# An antibody Fv against a MarR family regulator

A tyrosine on one helix of the target, a MarR family transcriptional regulator, meets both chains of the starting antibody at once. Further along that helix, a glutamate and a lysine offer opposite charges. Which side chains suit such a surface?

Target sequence: MSENKKYKRVSFEDQISLLLFACYATDPFSIADVREAVFDYHRSTVYSLLNEHVKSGFLERVEGTRYKATQYAKDIMNVKGELVA

Starting antibody: VH: EVQLVESGGGLVQPGGSLRLSCAASGFTLSSYSMNWVRQAPGKGLEWVGEINNVSDFPTTHYAESVKGRFTISRDDSKNSLYLQMNSLKTEDTAVYYCARLYFYEDDDDKLQPYIDPWGQGTTVTVSS VL: DIVMTQTPLSLSVTPGQPASISCKSSQSLLYFEGISALNWVLQKPGQSPQRLIYEASKRFSGVPDRFSGSGSGTDFTLKISRVEAEDVGVYYCMQLGKFPTFGQGTKLEIK

Predicted starting complex, target first:
Amino acid sequence: MSENKKYKRVSFEDQISLLLFACYATDPFSIADVREAVFDYHRSTVYSLLNEHVKSGFLERVEGTRYKATQYAKDIMNVKGELVA
Amino acid sequence: EVQLVESGGGLVQPGGSLRLSCAASGFTLSSYSMNWVRQAPGKGLEWVGEINNVSDFPTTHYAESVKGRFTISRDDSKNSLYLQMNSLKTEDTAVYYCARLYFYEDDDDKLQPYIDPWGQGTTVTVSS
Amino acid sequence: DIVMTQTPLSLSVTPGQPASISCKSSQSLLYFEGISALNWVLQKPGQSPQRLIYEASKRFSGVPDRFSGSGSGTDFTLKISRVEAEDVGVYYCMQLGKFPTFGQGTKLEIK
């Protein structure tokens, strides 16, 4: 059954890469944008990660299908020393 | 057949503690977002919290009404989910269900979230 | 938090007649390619919730075709074309776009 398959868990490094991408994005971004620019995990895995970041307050949805970083996420990434973009 | 079975409910005094268990069969519990949902007597359903499956380190989230008092955990070797409830209040009296949330991808590669299965529930009564 | 509002809260229906239940969300439930993260469940007396509808309008396997869901975004409807005695219970809409939240429930009774 194709409906109940497990999805590959996202490494901590790849989670950080997504947050950096999000914090420096100038426009709201989609699952496709992440898959093109950051990593090519399956769409459902990317959705699950983005949704978890929304739940944790790092991202927010814009019009339901796009995302942007919250100020909280940007503050945390800037506080980590020499994170200069 | 996928199945969830809760246990550990009972009568407890306010301020007490109780640990609920949820045993999964027919699927690997750690591959899904697992949720606790409760229903006070004569009332509707209320989400309690979740433990997600997206990363190597599980993340938990809780309803404001239970945050700081309840802790969700899982034991992958036992394929089981737990709800540790501390500092219990009379308003925590409810039937507690565990439930699986997952994203089904159909033939058009569209993600469709739903909850299935639900457990049978276990009753927690908090009273003096 | 996304608030789900159901109407009516109670519904008494003659067997064989249609029933309709409304569910409105405080925020759009569109989350992926126009898909609404809206489910319907039925809780029969003395039982745990059971699945009925996902993606606002799709029936789970084994759900009779007299059940249909419609709507998108914020306004959703569950219809039962011909109510039968086995349909008695409480119907909940639930959103899965963020942390799950539920409507208040609609109790369906046979008169």

All structures and outcomes here come from computation, not from measurement. Antibody residues carry HC or LC for the heavy or light chain, and numbering is sequential along each chain. Each variant is built on, and compared with, the best design so far, called the template.

## The heavy-chain loops and the target helix

Which way does predicted binding move with HC N52H? Neither way, so the template stays. In CDR-H2, HC Asn52 hydrogen-bonds to target Glu52 and rests against it, whereas histidine only grazes target Ser48. New contacts appear elsewhere, with target Lys5, Tyr7 and Gln15, and these may make up for the lost bond.

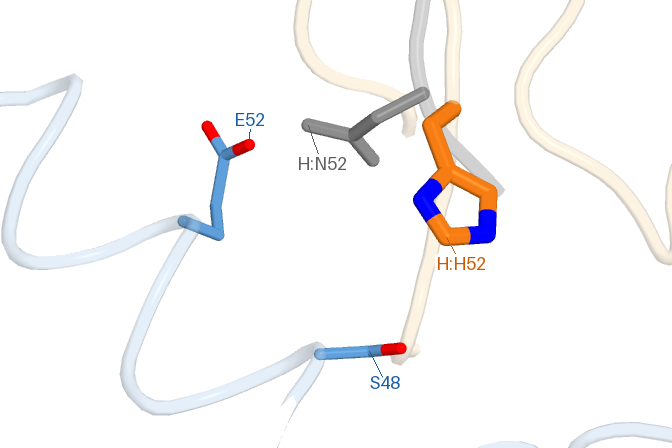
HC N52H beside target Ser48 and Glu52, with the old side chain gray, the new one orange and target residues blue. Only one of the repeated predictions is pictured each time, with dashes for its possible hydrogen bonds; a bond that most other predictions lack is treated as absent in the text.

Does HC L111Y/LC E33N undermine what the template does well? Yes, it is predicted to. HC Leu111 in CDR-H3 lies against target Ser44 and Tyr47, while LC Glu33 in CDR-L1 just brushes target Thr65. The variant cannot be placed reliably on the target, so its contacts offer no explanation, and either mutation could be responsible.

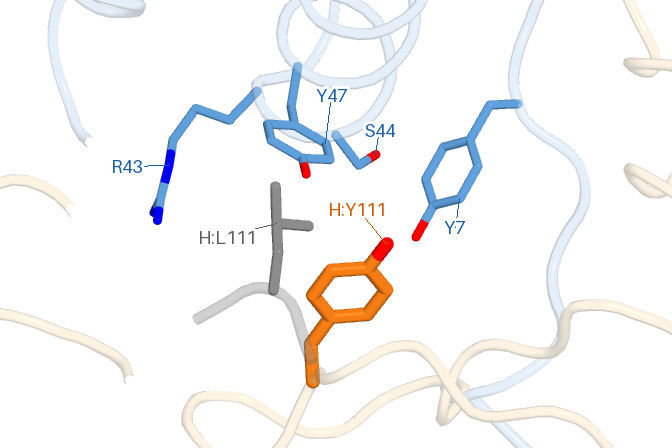
HC L111Y laid onto the template's pose, near target Tyr7, Arg43, Ser44 and Tyr47.

Is binding tighter or looser after HC S30T/V54P? Looser, by prediction, and the new pose is uncertain. HC Ser30 in CDR-H1 hardly reaches target Arg9. HC Val54 in CDR-H2 does more, making a backbone-to-backbone hydrogen bond with target Val10 and nestling against target Ser48, Leu49 and Glu52. Proline lacks an amide hydrogen and restricts the backbone, so it may disrupt that pairing, though it is not tested alone.

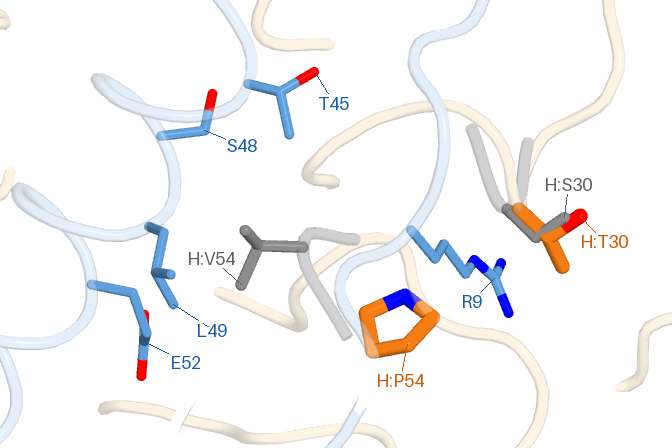
HC S30T/V54P laid onto the template's pose, near target Arg9, Thr45, Ser48, Leu49 and Glu52.

Where does HC Y104R/LC F99H land relative to the template? On par in predicted binding, and it is not kept. Neither tyrosine nor arginine at HC 104, in CDR-H3, holds a steady contact here. In CDR-L3, LC Phe99 leans on target Lys55, and histidine gives that up. Added packing, of HC Leu111 on target Arg43 and LC Phe32 on target Tyr47, may compensate.

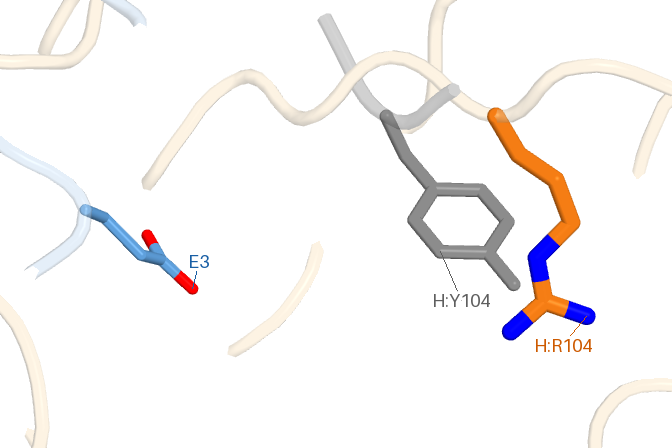
HC Y104R, shown with target Glu3.

Is HC E50Q expected to increase affinity? No, a decrease is expected. HC Glu50 in CDR-H2 forms a salt bridge with target Lys55 but also sits near the like charge of target Glu52. Glutamine keeps roughly the same shape while removing both the attraction and the repulsion. No dependable pose emerges, but the result suggests that the salt bridge is worth more than the repulsion costs.

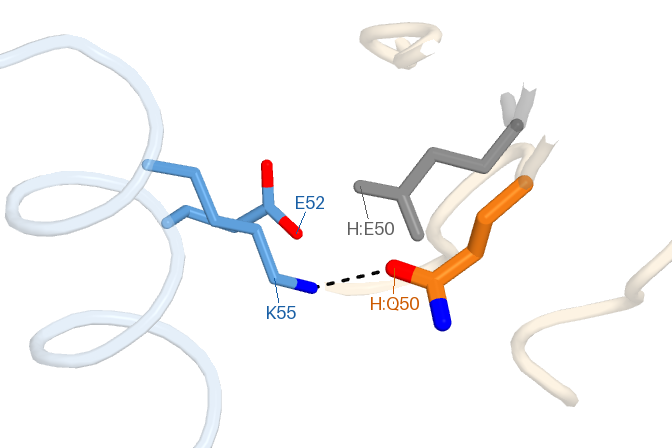
HC E50Q, shown with target Glu52 and Lys55.

## Around target Tyr47 and Arg61

In which direction does LC Y31I shift binding? Upward: predicted binding improves, and this variant becomes the template. LC Tyr31 in CDR-L1 packs against target Tyr47, and isoleucine keeps the same partner. A compact, branched hydrocarbon may fit against that ring better than a second tyrosine does, although the contacts alone do not explain the gain.

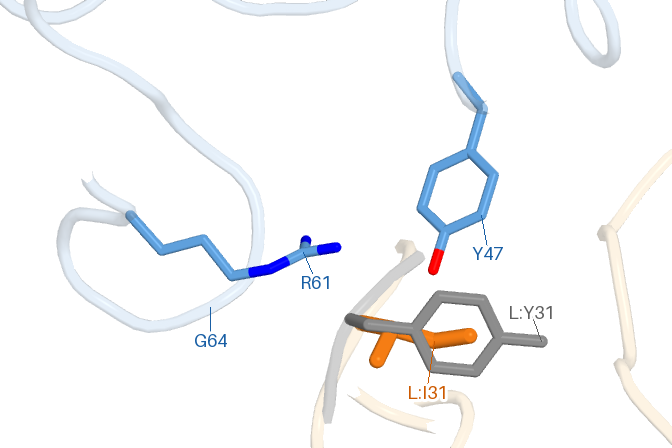
LC Y31I beside target Tyr47, Arg61 and Gly64.

Does HC S31G/LC G97V undercut the new template? No, it keeps pace in the prediction, without replacing it. HC Ser31 in CDR-H1 skims target Tyr7, and glycine there forms a backbone-to-backbone hydrogen bond with it. LC Gly97 in CDR-L3 lightly touches target Tyr47, Asn51 and Arg61; valine packs against that arginine and makes a backbone hydrogen bond to the asparagine. HC Thr59 also gains a hydrogen bond to target Glu52. More contacts, then, need not mean stronger predicted binding.

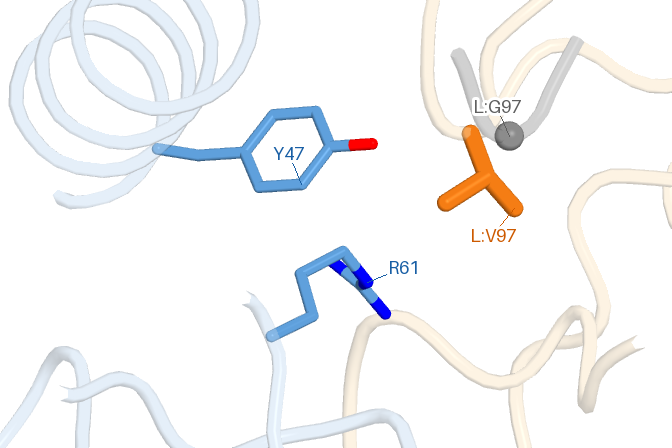
LC G97V beside target Tyr47 and Arg61.

Tighter or looser after LC I31P/G97S? Looser is the prediction, with no trustworthy pose to inspect. Proline replaces the isoleucine lying on target Tyr47 and could distort CDR-L1, while serine adds a polar group near target Arg61. Their effects cannot be separated.

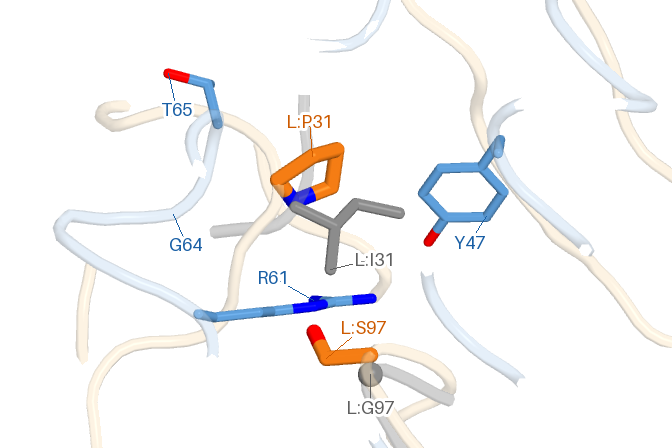
LC I31P/G97S, shown with target Tyr47, Arg61, Gly64 and Thr65.

Where does HC T59Y/L111E stand against the template? Far below it in predicted binding. HC Thr59 in CDR-H2 sits against target Glu52, where tyrosine may be too bulky. At HC 111, glutamate puts a charge where leucine offers a nonpolar surface to target Ser44 and Tyr47. Either could be costly, but the variant has no reliable pose to show which.

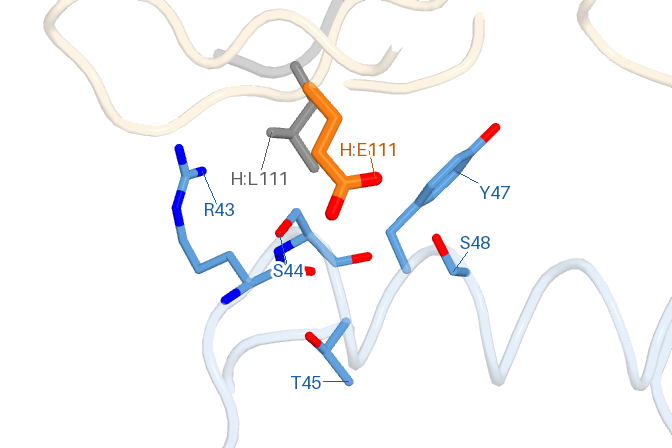
HC L111E laid onto the template's pose, near target Arg43, Ser44, Thr45, Tyr47 and Ser48.

Should we expect higher affinity from LC I31M/F32R? No, a large decrease is expected. LC Ile31 rests on target Tyr47, and its neighbour LC Phe32 on the target's own Ile31 and Arg43. The new geometry is uncertain, but arginine would bring a positive charge to a hydrophobic residue and another arginine, a plausible mismatch. The flexible methionine may also contribute.

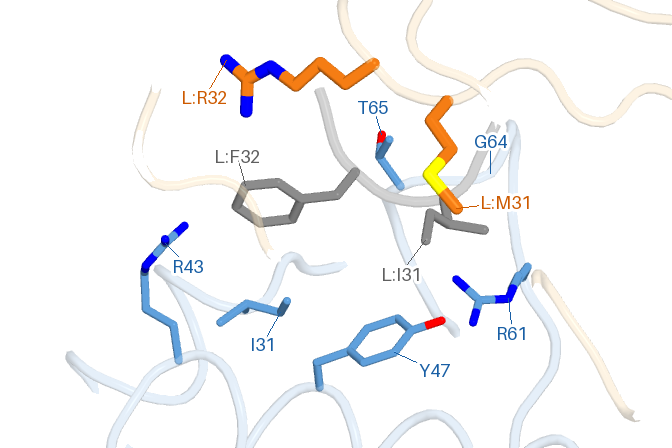
LC I31M/F32R laid onto the template's pose, with target residues including Ile31, Arg43 and Tyr47.

Does binding move up or down with HC L111F/LC I31V? No shift is predicted, and the template stands. Phenylalanine keeps the leucine's contacts with target Ser44 and Tyr47 and also reaches target Arg43. Valine, like isoleucine, lies against target Tyr47. This patch seems to tolerate some exchange of size among nonpolar side chains.

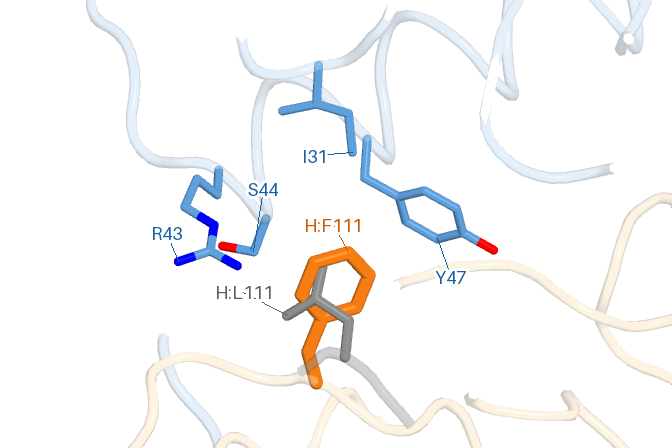
HC L111F beside target Ile31, Arg43, Ser44 and Tyr47.

## Beside the target's charged side chains

Does HC D56P undermine the template? Yes, modelled binding weakens. HC Asp56 in CDR-H2 makes only glancing contact with target Arg9, Val10 and Ser11, and the proline variant cannot be positioned with confidence. Proline may bend the loop that pairs HC Val54 with the target backbone, or the negative charge near target Arg9 may be missed.

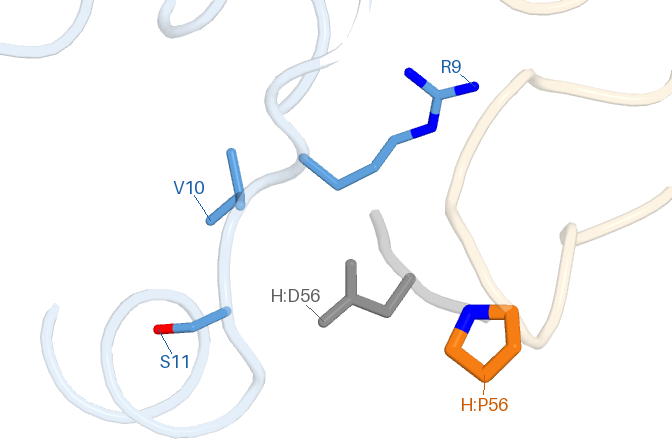
HC D56P laid onto the template's pose, near target Arg9, Val10 and Ser11.

Does LC G97Q tighten or loosen binding? It is predicted to loosen it greatly, leaving no credible pose. Glycine sits just within reach of target Tyr47, Asn51 and Arg61. Since valine is tolerated here alongside HC S31G, glycine does not appear indispensable. Glutamine's longer, polar side chain may simply be harder to accommodate.

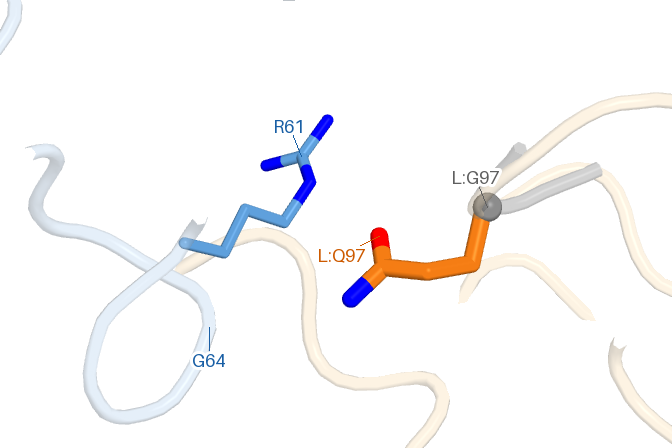
LC G97Q laid onto the template's pose, near target Arg61 and Gly64.

Where does HC T59E fall relative to the template? Far below it, by prediction. Threonine lies directly against target Glu52, so glutamate would set one carboxylate beside another, with HC Glu50 already near that target residue. Without a settled pose, repulsion is only an inference. Size may matter too, since the variant carrying tyrosine here also fares very poorly.

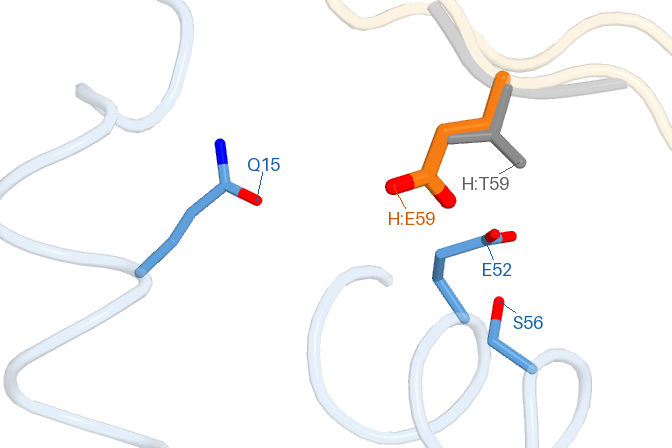
HC T59E laid onto the template's pose, near target Gln15, Glu52 and Ser56.

Is HC D109G expected to raise affinity? No, no change is expected, and the aspartate stays. HC Asp109 in CDR-H3 forms a salt bridge with target Arg43 in the starting design, but in this template it only grazes that residue, as does glycine. That may be why its charge is dispensable. Packing of HC Val54 on target Glu52 and LC Phe32 on target Arg43 also disappears without evident cost.

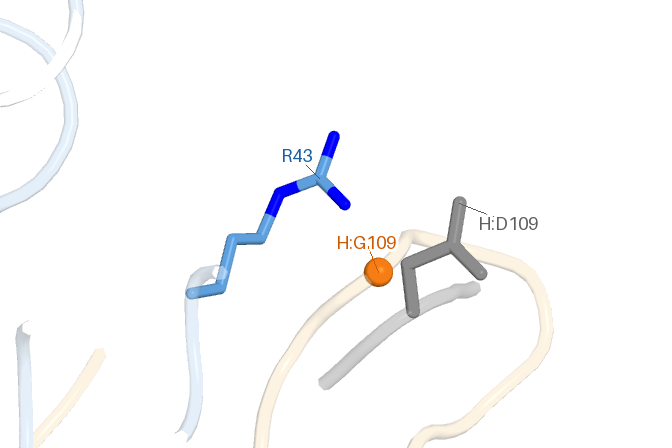
HC D109G beside target Arg43.

## From the target's N-terminal loop to Lys55

Which direction does binding take with HC V54Y/P113L? Upward in the prediction, and both mutations enter the template. Tyrosine at HC 54 keeps the backbone bond to target Val10 and the contact with target Ser48, but loses valine's packing on target Leu49 and Glu52. At HC 113, in CDR-H3, neither proline nor leucine steadily touches the target.

Elsewhere, HC Thr59 gains a hydrogen bond to target Glu52 and HC Tyr104 settles against target Tyr7, while HC Leu111 leaves target Ser44 and Tyr47. Removing the proline may let CDR-H3 rearrange, but neither mutation can take the credit alone.

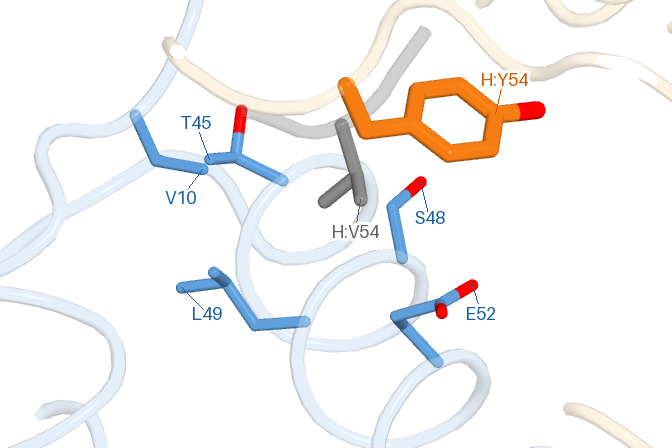
HC V54Y beside target Val10, Thr45, Ser48, Leu49 and Glu52.

Does HC Y54V/E105D undermine this template? No, it is predicted to keep pace, and the template is unchanged. Valine retains the backbone bond to target Val10 and touches target Ser48 and Leu49. In CDR-H3, HC Glu105 has a salt bridge to target Arg43 and backbone hydrogen bonds to target Lys6 and Tyr7; the shorter aspartate keeps the bridge but not those bonds.

HC Asp107 gains a hydrogen bond to target His42, while the contacts just gained by HC Thr59 and HC Tyr104 are lost. Tyrosine thus seems unnecessary at HC 54, unless the aspartate masks its loss.

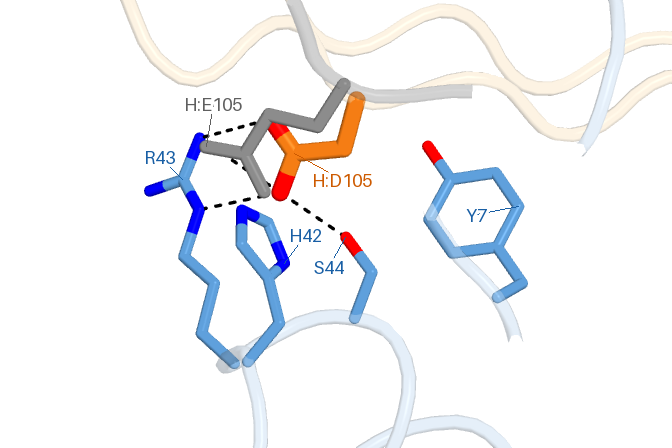
HC E105D beside target Tyr7, His42, Arg43 and Ser44.

Tighter or looser after HC F103L/LC K98L? Tighter, as modelled, and both mutations are carried forward. In CDR-H3, leucine keeps the phenylalanine's packing on target Ser44 and Tyr47 but lets go of target Tyr7. In CDR-L3, LC Lys98 lies against target Val54 and Lys55; leucine holds both and adds target Asn51 and Arg61. It plausibly suits the hydrocarbon stems of the target's lysine and arginine without bringing another positive charge, though the two mutations are not tested apart.

The heavy chain also adjusts. HC Val2 meets target Glu3, HC Ser31 bonds to the backbone of target Lys5, and HC Tyr54 shifts from target Ser48 to Leu49. Hydrogen bonds from HC Ser55 to target Gln15 and from HC Asp56 to target Val10 are lost.

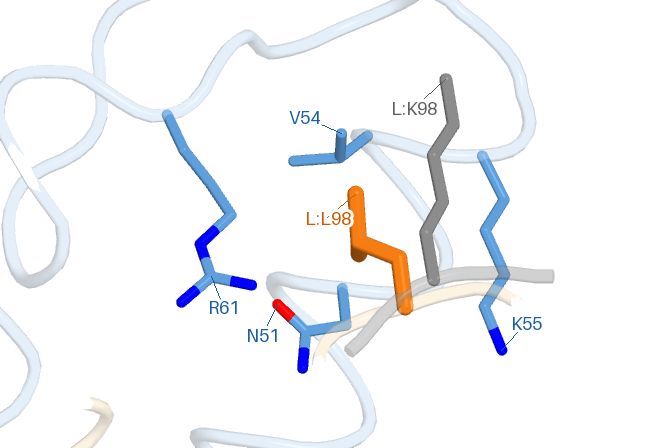
LC K98L beside target Asn51, Val54, Lys55 and Arg61.

## The whole interface

The best design overall carries HC V54Y/F103L/P113L and LC Y31I/K98L. Its predicted binding is far better than that of the starting antibody, and its interface is modelled with moderate confidence.

Final antibody: VH: EVQLVESGGGLVQPGGSLRLSCAASGFTLSSYSMNWVRQAPGKGLEWVGEINNYSDFPTTHYAESVKGRFTISRDDSKNSLYLQMNSLKTEDTAVYYCARLYLYEDDDDKLQLYIDPWGQGTTVTVSS VL: DIVMTQTPLSLSVTPGQPASISCKSSQSLLIFEGISALNWVLQKPGQSPQRLIYEASKRFSGVPDRFSGSGSGTDFTLKISRVEAEDVGVYYCMQLGLFPTFGQGTKLEIK

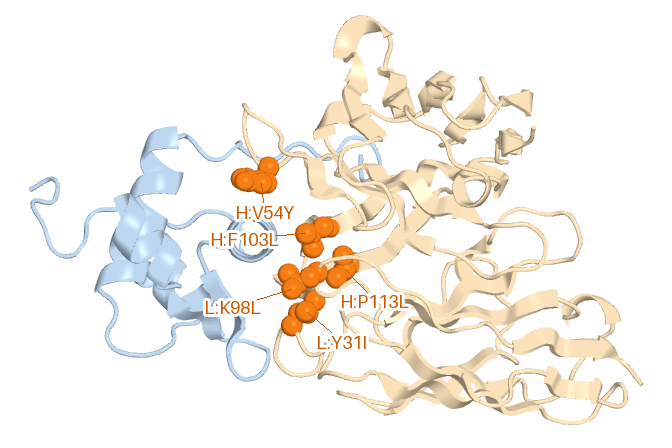
The final complex, with the target pale blue, the antibody pale orange and side chains that differ from the start as orange spheres.

What, then, does this target want? Around target Tyr47, the predictions favor nonpolar side chains: a branched aliphatic one at LC 31, the only gain traced to a single mutation, with phenylalanine at LC 32 and leucine or phenylalanine at HC 111. They also favor leucines at HC 103 and LC 98 as a pair, the latter lying against target Lys55 and Arg61.

At target Glu52 and Lys55, they favor a negative charge at HC 50 for the lysine and a small, neutral hydrogen-bonding residue at HC 59 for the glutamate. Valine or tyrosine at HC 54 preserves the backbone pairing with target Val10, and either acidic residue at HC 105 can bridge to target Arg43.

The predictions argue against glutamate at HC 59, glutamine at HC 50 or LC 97, and proline at HC 56. With less certainty, because these mutations come in pairs, they also disfavor proline at HC 54 or LC 31, a bulky ring at HC 59, and charged side chains at LC 32 or HC 111.